The site on this target, a DarT domain-containing protein from Gammaproteobacteria, poses a problem of mixed chemistry. Acidic and basic side chains sit close together on a helix, with hydrophobic ones beside them and in a neighbouring loop. A binder has to cover the greasy parts while accommodating charges of both signs. Here the binder is a nanobody of 118 residues, numbered sequentially along the chain and not by an antibody scheme. Every structure and binding outcome below comes from prediction, and none has been measured.

Target sequence: MRDALKKYNVGCLWHFTDKRNVESIKKHGLLSWRELQRIGLAPAVPGGNQWSHDADGLSGVDNYVHLSFNQDNPMLYVAKRDKRIVDHVWLQIDLSVIGAETRYTDNVANKADVQMLDNNSAVATIDFEALFKFLDFRVEGNQERKNAAAKSEILVPVMVGIDKIKGL

Starting nanobody: QVQLVESGGGLVRPGGSLRLSCAASGSIFSRSVFGWYRQAPGKQRELVARIYTDGNALYADSVKGRFTISRDNAKNAVYLQMNSLKPEDTAVYYCNAEDILKPENDYWGQGTQVTVSS

In silico complex, binder last:
Amino acid sequence: MRDALKKYNVGCLWHFTDKRNVESIKKHGLLSWRELQRIGLAPAVPGGNQWSHDADGLSGVDNYVHLSFNQDNPMLYVAKRDKRIVDHVWLQIDLSVIGAETRYTDNVANKADVQMLDNNSAVATIDFEALFKFLDFRVEGNQERKNAAAKSEILVPVMVGIDKIKGL
Amino acid sequence: QVQLVESGGGLVRPGGSLRLSCAASGSIFSRSVFGWYRQAPGKQRELVARIYTDGNALYADSVKGRFTISRDNAKNAVYLQMNSLKPEDTAVYYCNAEDILKPENDYWGQGTQVTVSS
């Protein structure tokens, strides 16, 4: 996975959350929804992890921190439309969070039929060209291809330590 | 199947120190989150410390600065170093393990008694 991202000049991954969550993240790191519940910490506002809560039909998705490949993930719009996020921030996440236990989706993780991919399957499946390259929307199908790719997610088990979050 | 065995509990005077050990059997050690929990008589079980797969740790406020959780992947062991012990630290201490890939499968030890008394 890291080698594929390097080919596209990707320097970090992204996580969106409500600004009200930043102090908790500074104290505890970025925790999965399941870990927050387990240790008795509730976020001030459900943030970027909240769609894992909404996707209870996907067993175990709530135990992952959800990251984006870029800042184009449509779930930020959904979260703002639904007033779950009022004032958002994009956190820059170090690529070193990618390990053997990292999982991926080629669609939003709260979709009922979405499957988790391992590193090898994700490298073969995720549309990096549509994520990171210009696609001319005058070409038939390119806008749909771009929008589909933007739904792709990185799933980091349990937590992202504060040492992996730039500027915090 | 995973088994957790705690040791190192005992009776100690206030201000003393103890080191708890948790020996884990099974192949999931390196991908597990470990925790120490405690339960005093008539109280609910409470989190003391957790240690994640990358070595980051989280502590309850009541023990921060006094207790240190650590893990040794080569020995399949987790430790809780308890310094400056107080009577309110008296409890049964439990080791917990959770598989990050199968979070529904958590494992508990039988516990070890810690008693802090003058």

In the starting model, the target's helix presents Glu35 and Arg38, which form salt bridges with the nanobody's Arg50 in CDR2 and Glu98 in CDR3, respectively. Nanobody Tyr52 hydrogen-bonds to target Glu35 and lies against Val158 and Met159. Nanobody Leu47 and Leu58 cover target Ile39, while Ile100 reaches from CDR3 to target Glu101, Pro157 and Val158. Each mutant is compared with the template, meaning the best design up to that point.

With Pro103→Glu in CDR3, the nanobody is predicted to underperform the template. The proline rests against target Arg34 and Asn63, whereas the glutamate only grazes Arg34 and Gly60. The backbone hydrogen bond from nanobody Ile100 to target Asn63 also disappears. Proline restricts the backbone, so it may be holding this loop in a shape that fits.

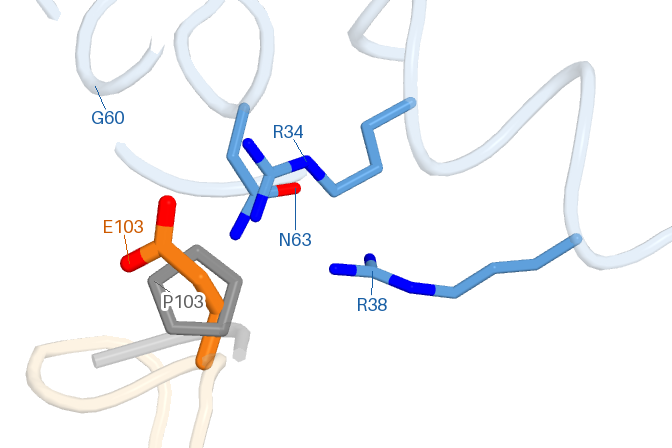
Pro103→Glu near target Arg34, Arg38, Gly60 and Asn63, with the old side chain gray, the new one orange and target residues blue. Only one of the repeated predictions is pictured each time, with dashes for its possible hydrogen bonds; a bond that most other predictions lack is treated as absent in the text.

The complex with the Leu58→Arg mutant is predicted to be far weaker than the template's. This CDR2 leucine lies against target His28 and Ile39, and with arginine the model finds no convincing placement for the nanobody. A plausible reading is that a charged side chain is a poor cover for this partly hydrophobic patch.

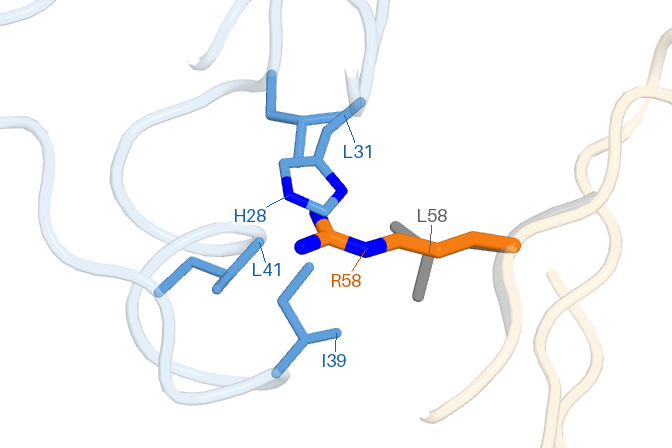
Leu58→Arg, overlaid on the earlier design's pose, with target His28, Leu31, Ile39 and Leu41.

Given Arg50→Glu, predicted binding drops sharply. Again there is no reliable pose to inspect. Reversing this CDR2 charge might seem to suit the nearby target Arg38, but it gives up the salt bridge to target Glu35 and would set two carboxylates against each other. The pairing with Glu35 appears to matter more.

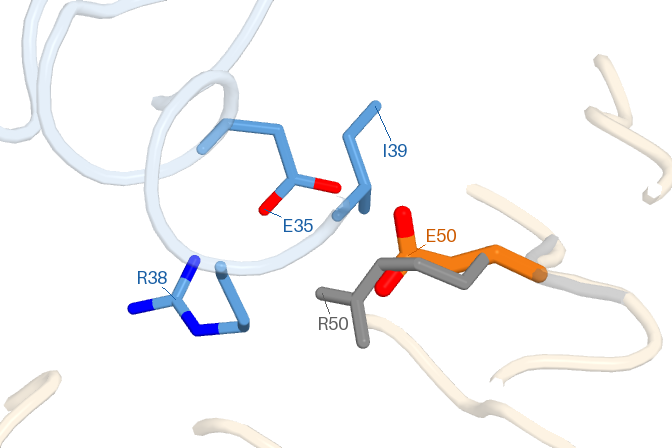
Arg50→Glu, overlaid on the earlier design's pose, with target Glu35, Arg38 and Ile39.

Grafting Asp106→Arg onto the template improves its predicted grip. The aspartate, in CDR3, has no lasting contact with the target, while the arginine lies against target Arg38. Their charges are alike, but arginines can stack their flat guanidinium groups, and the added contact may outweigh the repulsion. This mutant becomes the template.

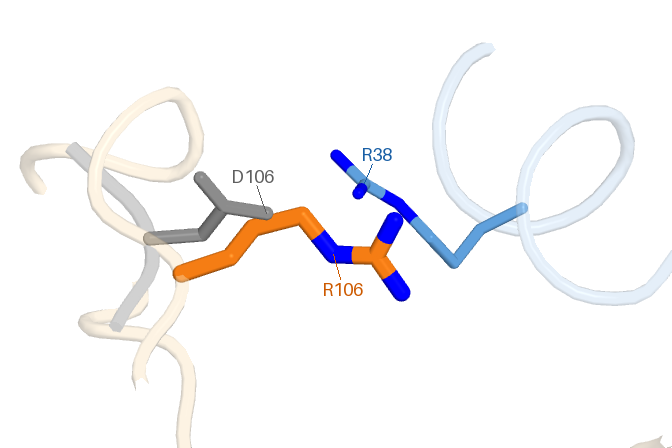
Asp106→Arg beside target Arg38.

The Leu101→His mutant is predicted to outperform the template. The CDR3 leucine only leans on target Glu101, whereas histidine both packs against and hydrogen-bonds to target Tyr64, Glu101 and Arg103. A ring that can donate and accept hydrogen bonds seems well matched to this polar corner. Nanobody Pro103 also gains a backbone hydrogen bond to target Arg38. His101 is carried forward along with Arg106.

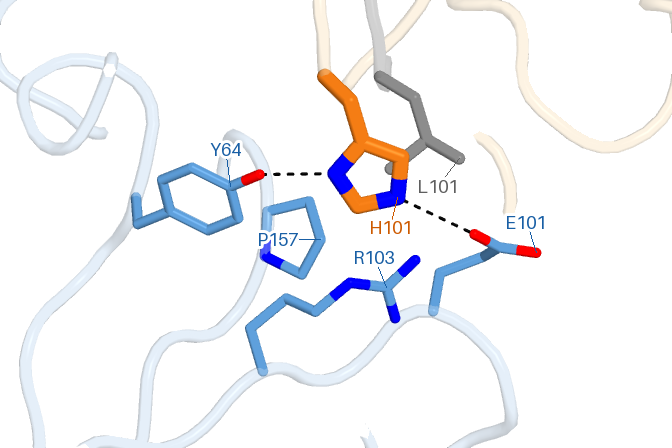
Leu101→His among target Tyr64, Glu101, Arg103 and Pro157.

On this updated template, Pro103→Glu gives a complex predicted to bind far less tightly. This time the glutamate forms a salt bridge with target Arg34, and nanobody Arg31 gains another with target Glu101. However, the packing on target Asn63 and the backbone bond to Arg38 are gone, and the new carboxylate sits near target Asp62. The salt bridges apparently cannot make up for the proline's fit.

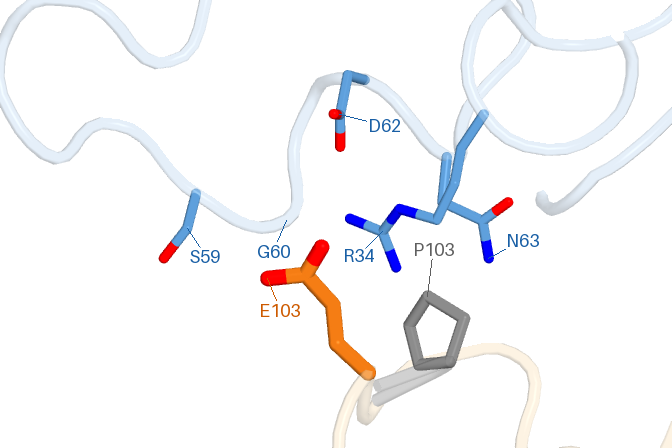
Pro103→Glu with target Arg34, Ser59, Gly60, Asp62 and Asn63.

Predicted binding stays about level with Glu98→Asp. The shorter acid keeps the salt bridge to target Arg38. It no longer packs against that residue, but it also avoids the close approach to target Glu35, and nanobody Arg50 picks up contact with target Ile39. These changes may roughly cancel, and the template keeps Glu98.

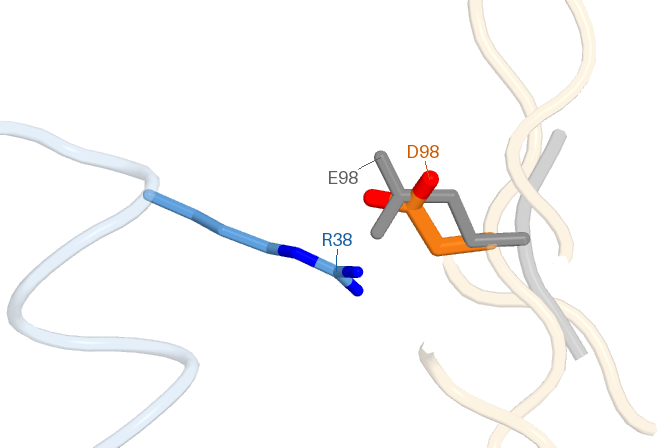
Glu98→Asp beside target Arg38.

Putting Arg106→Trp into the template loosens its predicted grip. Tryptophan still lies against target Arg38 and removes the like-charge pairing there, so the local contacts do not explain the loss. Elsewhere, nanobody Lys64 comes close to target Lys27, although whether that matters is unclear.

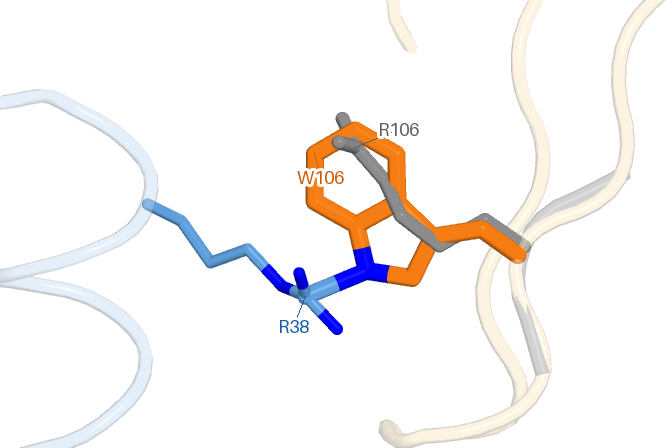
Arg106→Trp beside target Arg38.

With Glu104→Tyr, the nanobody is predicted to fall far short of the template. This CDR3 glutamate only brushes target Arg34, and the tyrosine finds no steady partner. So little contact hardly accounts for so large an effect. The acid may contribute a longer-range attraction to the helix's arginines, or help shape the loop.

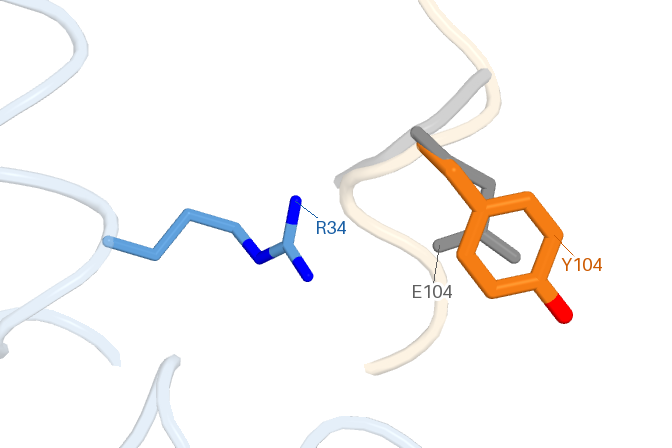
Glu104→Tyr near target Arg34.

The Val33→Gly complex is predicted to be much weaker than the template's. Valine in CDR1 meets target Val158, and glycine has no side chain to do so. Nanobody Pro103 and Arg106 also lose their contacts with target Arg38, and a hydrogen bond that the template makes from Asn56 to target Asp163 goes too. This small hydrophobic contact may help seat the whole interface.

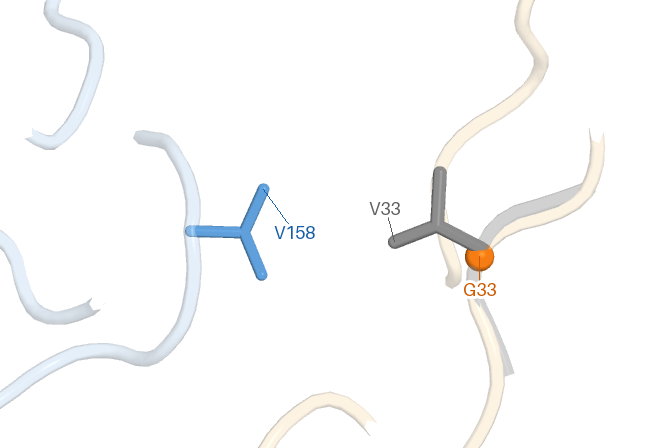
Val33→Gly opposite target Val158.

Predicted binding falls steeply with Leu58→Lys. In the current template the leucine packs on target Ile39. Lysine leaves that residue to lie against target His28 and hydrogen-bond to its backbone, and the bond from nanobody Asn56 to target Asp163 is lost. As with arginine, the likely problem is a charge where Ile39 needs nonpolar cover.

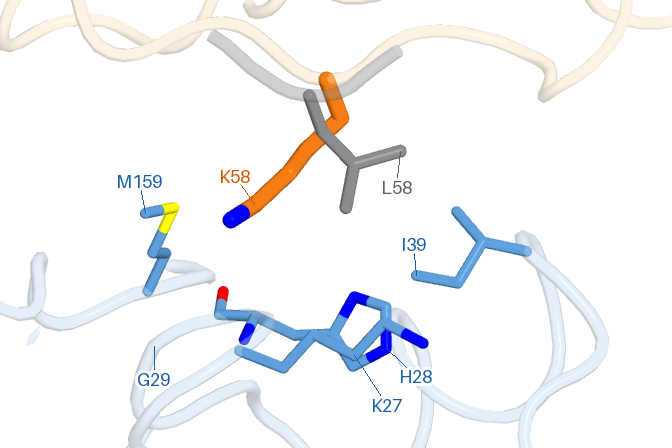
Leu58→Lys with target Lys27, His28, Gly29, Ile39 and Met159.

Introducing Arg50→Gln greatly weakens the predicted grip. Glutamine hydrogen-bonds to both target Glu35 and Arg38, and nanobody Tyr37 gains a bond to Arg38. But the salt bridge is gone, as are the contacts of nanobody Pro103 and Arg106 with target Arg38 and the bond from Asn56 to target Asp163. Taken with the glutamate mutant, this suggests that Glu35 needs a positive partner and that neutral hydrogen bonds are no substitute.

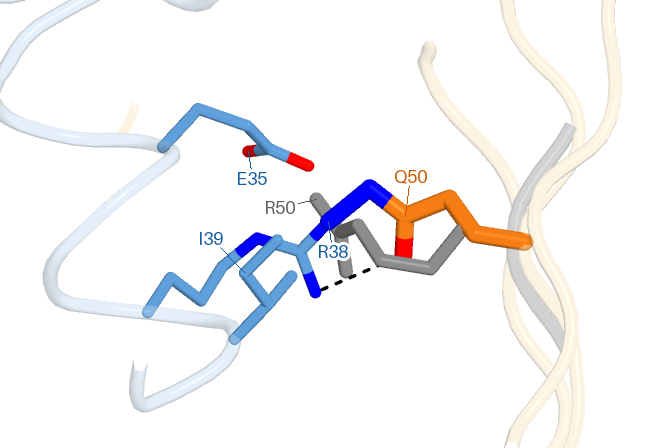
Arg50→Gln with target Glu35, Arg38 and Ile39.

The Glu98→Gln mutant is predicted to perform far below the template. It has no dependable pose, even though glutamine is almost the same size and shape as glutamate. What it lacks is the charge for a salt bridge to target Arg38, which the tolerated aspartate retained.

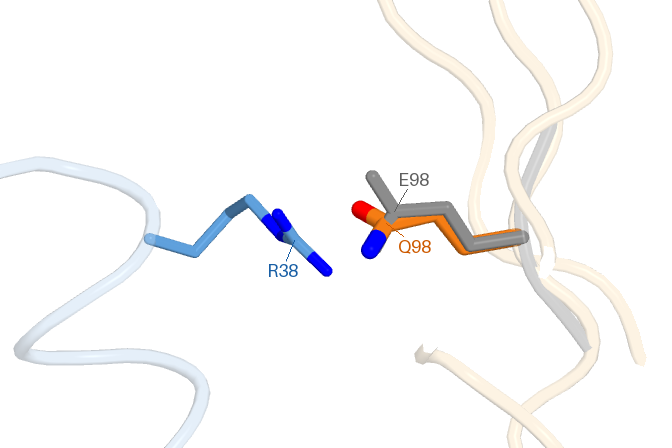
Glu98→Gln, overlaid on the earlier design's pose, with target Arg38.

With Pro103→Asn, the complex is expected to bind much less tightly than the template's. Asparagine keeps contact with target Arg34 but gives up the packing on Asn63 and the backbone bond to Arg38. Nanobody Arg106 and Asn56 lose their holds on target Arg38 and Asp163 as well. Since a neutral side chain also does badly, the trouble at this position is probably the loss of proline more than the addition of charge.

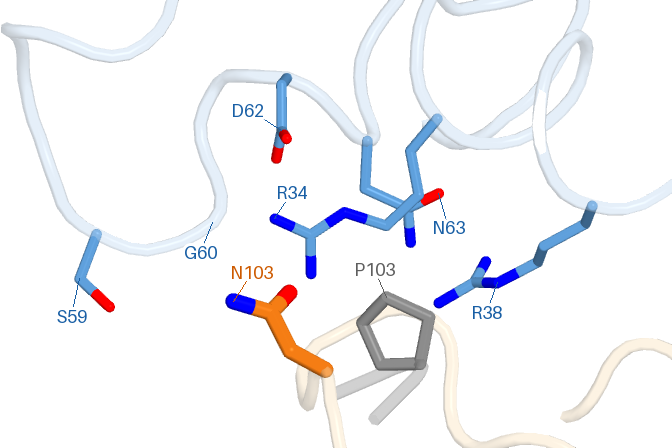
Pro103→Asn with target Arg34, Arg38, Ser59, Gly60, Asp62 and Asn63.

Given Glu98→Ser, computed binding drops a long way. The model again cannot settle on a placement. Serine has neither the reach nor the charge to pair with target Arg38, which supports the inference that this position needs a carboxylate.

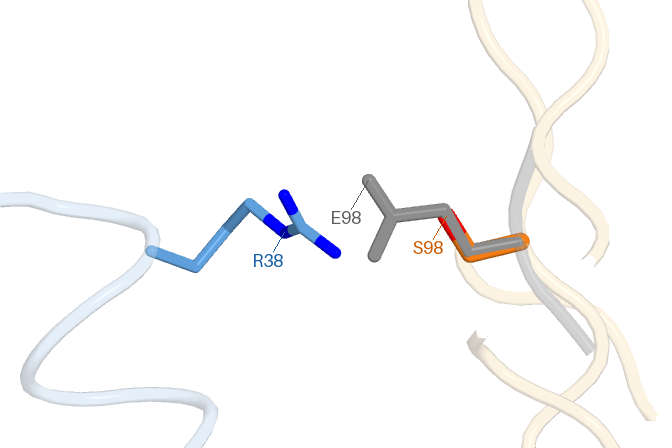
Glu98→Ser, overlaid on the earlier design's pose, with target Arg38.

Grafting Leu58→Tyr onto the template tightens its predicted grip. Where leucine now touches only target Ile39, the tyrosine spans both Ile39 and His28. A broad, uncharged ring seems able to reach the histidine without abandoning the isoleucine, which lysine did not manage. The bond from nanobody Asn56 to target Asp163 is lost here too, so its loss alone is unlikely to explain the weaker mutants. Tyr58 is kept.

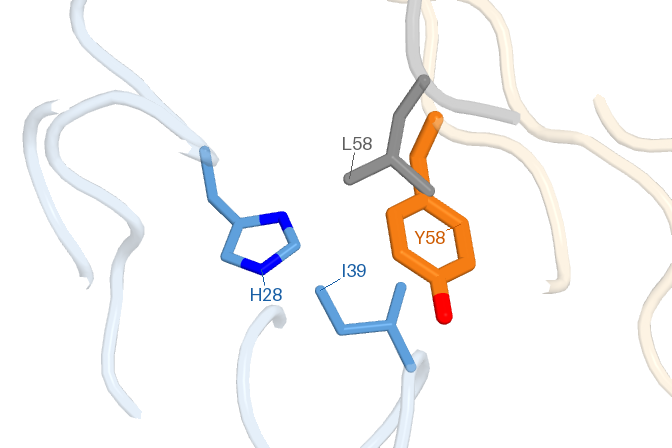
Leu58→Tyr against target His28 and Ile39.

The best design overall therefore carries three swaps, Leu58→Tyr/Leu101→His/Asp106→Arg. It is predicted to bind far better than the starting nanobody, and its interface is modelled with confidence.

Final nanobody: QVQLVESGGGLVRPGGSLRLSCAASGSIFSRSVFGWYRQAPGKQRELVARIYTDGNAYYADSVKGRFTISRDNAKNAVYLQMNSLKPEDTAVYYCNAEDIHKPENRYWGQGTQVTVSS

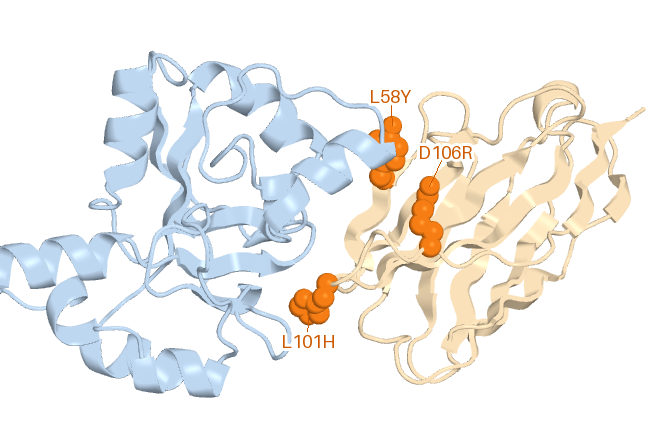
The whole final complex, with the target pale blue, the nanobody pale orange and the side chains that differ from the start as orange spheres.

The predictions favor a binder that answers both charges on the target's helix, with arginine at position 50 for target Glu35 and an acid of either length at 98 for target Arg38. Around that pair, they favor valine at 33 against target Val158, an uncharged aromatic ring at 58 across target His28 and Ile39, and histidine at 101 for target Tyr64, Glu101 and Arg103. In CDR3 they also prefer proline at 103, glutamate at 104 and arginine at 106, though the reasons for the last two are less clear. The nanobody's Leu47, Tyr52 and Ile100 contact the target in both the starting and final models but were never varied.

The changes to avoid, by these predictions, are neutralizing either central charge, reversing the one at 50, placing a positive charge at 58, stripping the side chain from 33, putting a bulky aromatic at 104 or 106, and trading the proline for a polar residue. A new hydrogen bond or salt bridge is not expected to help if it displaces the packing or charge pairing already there.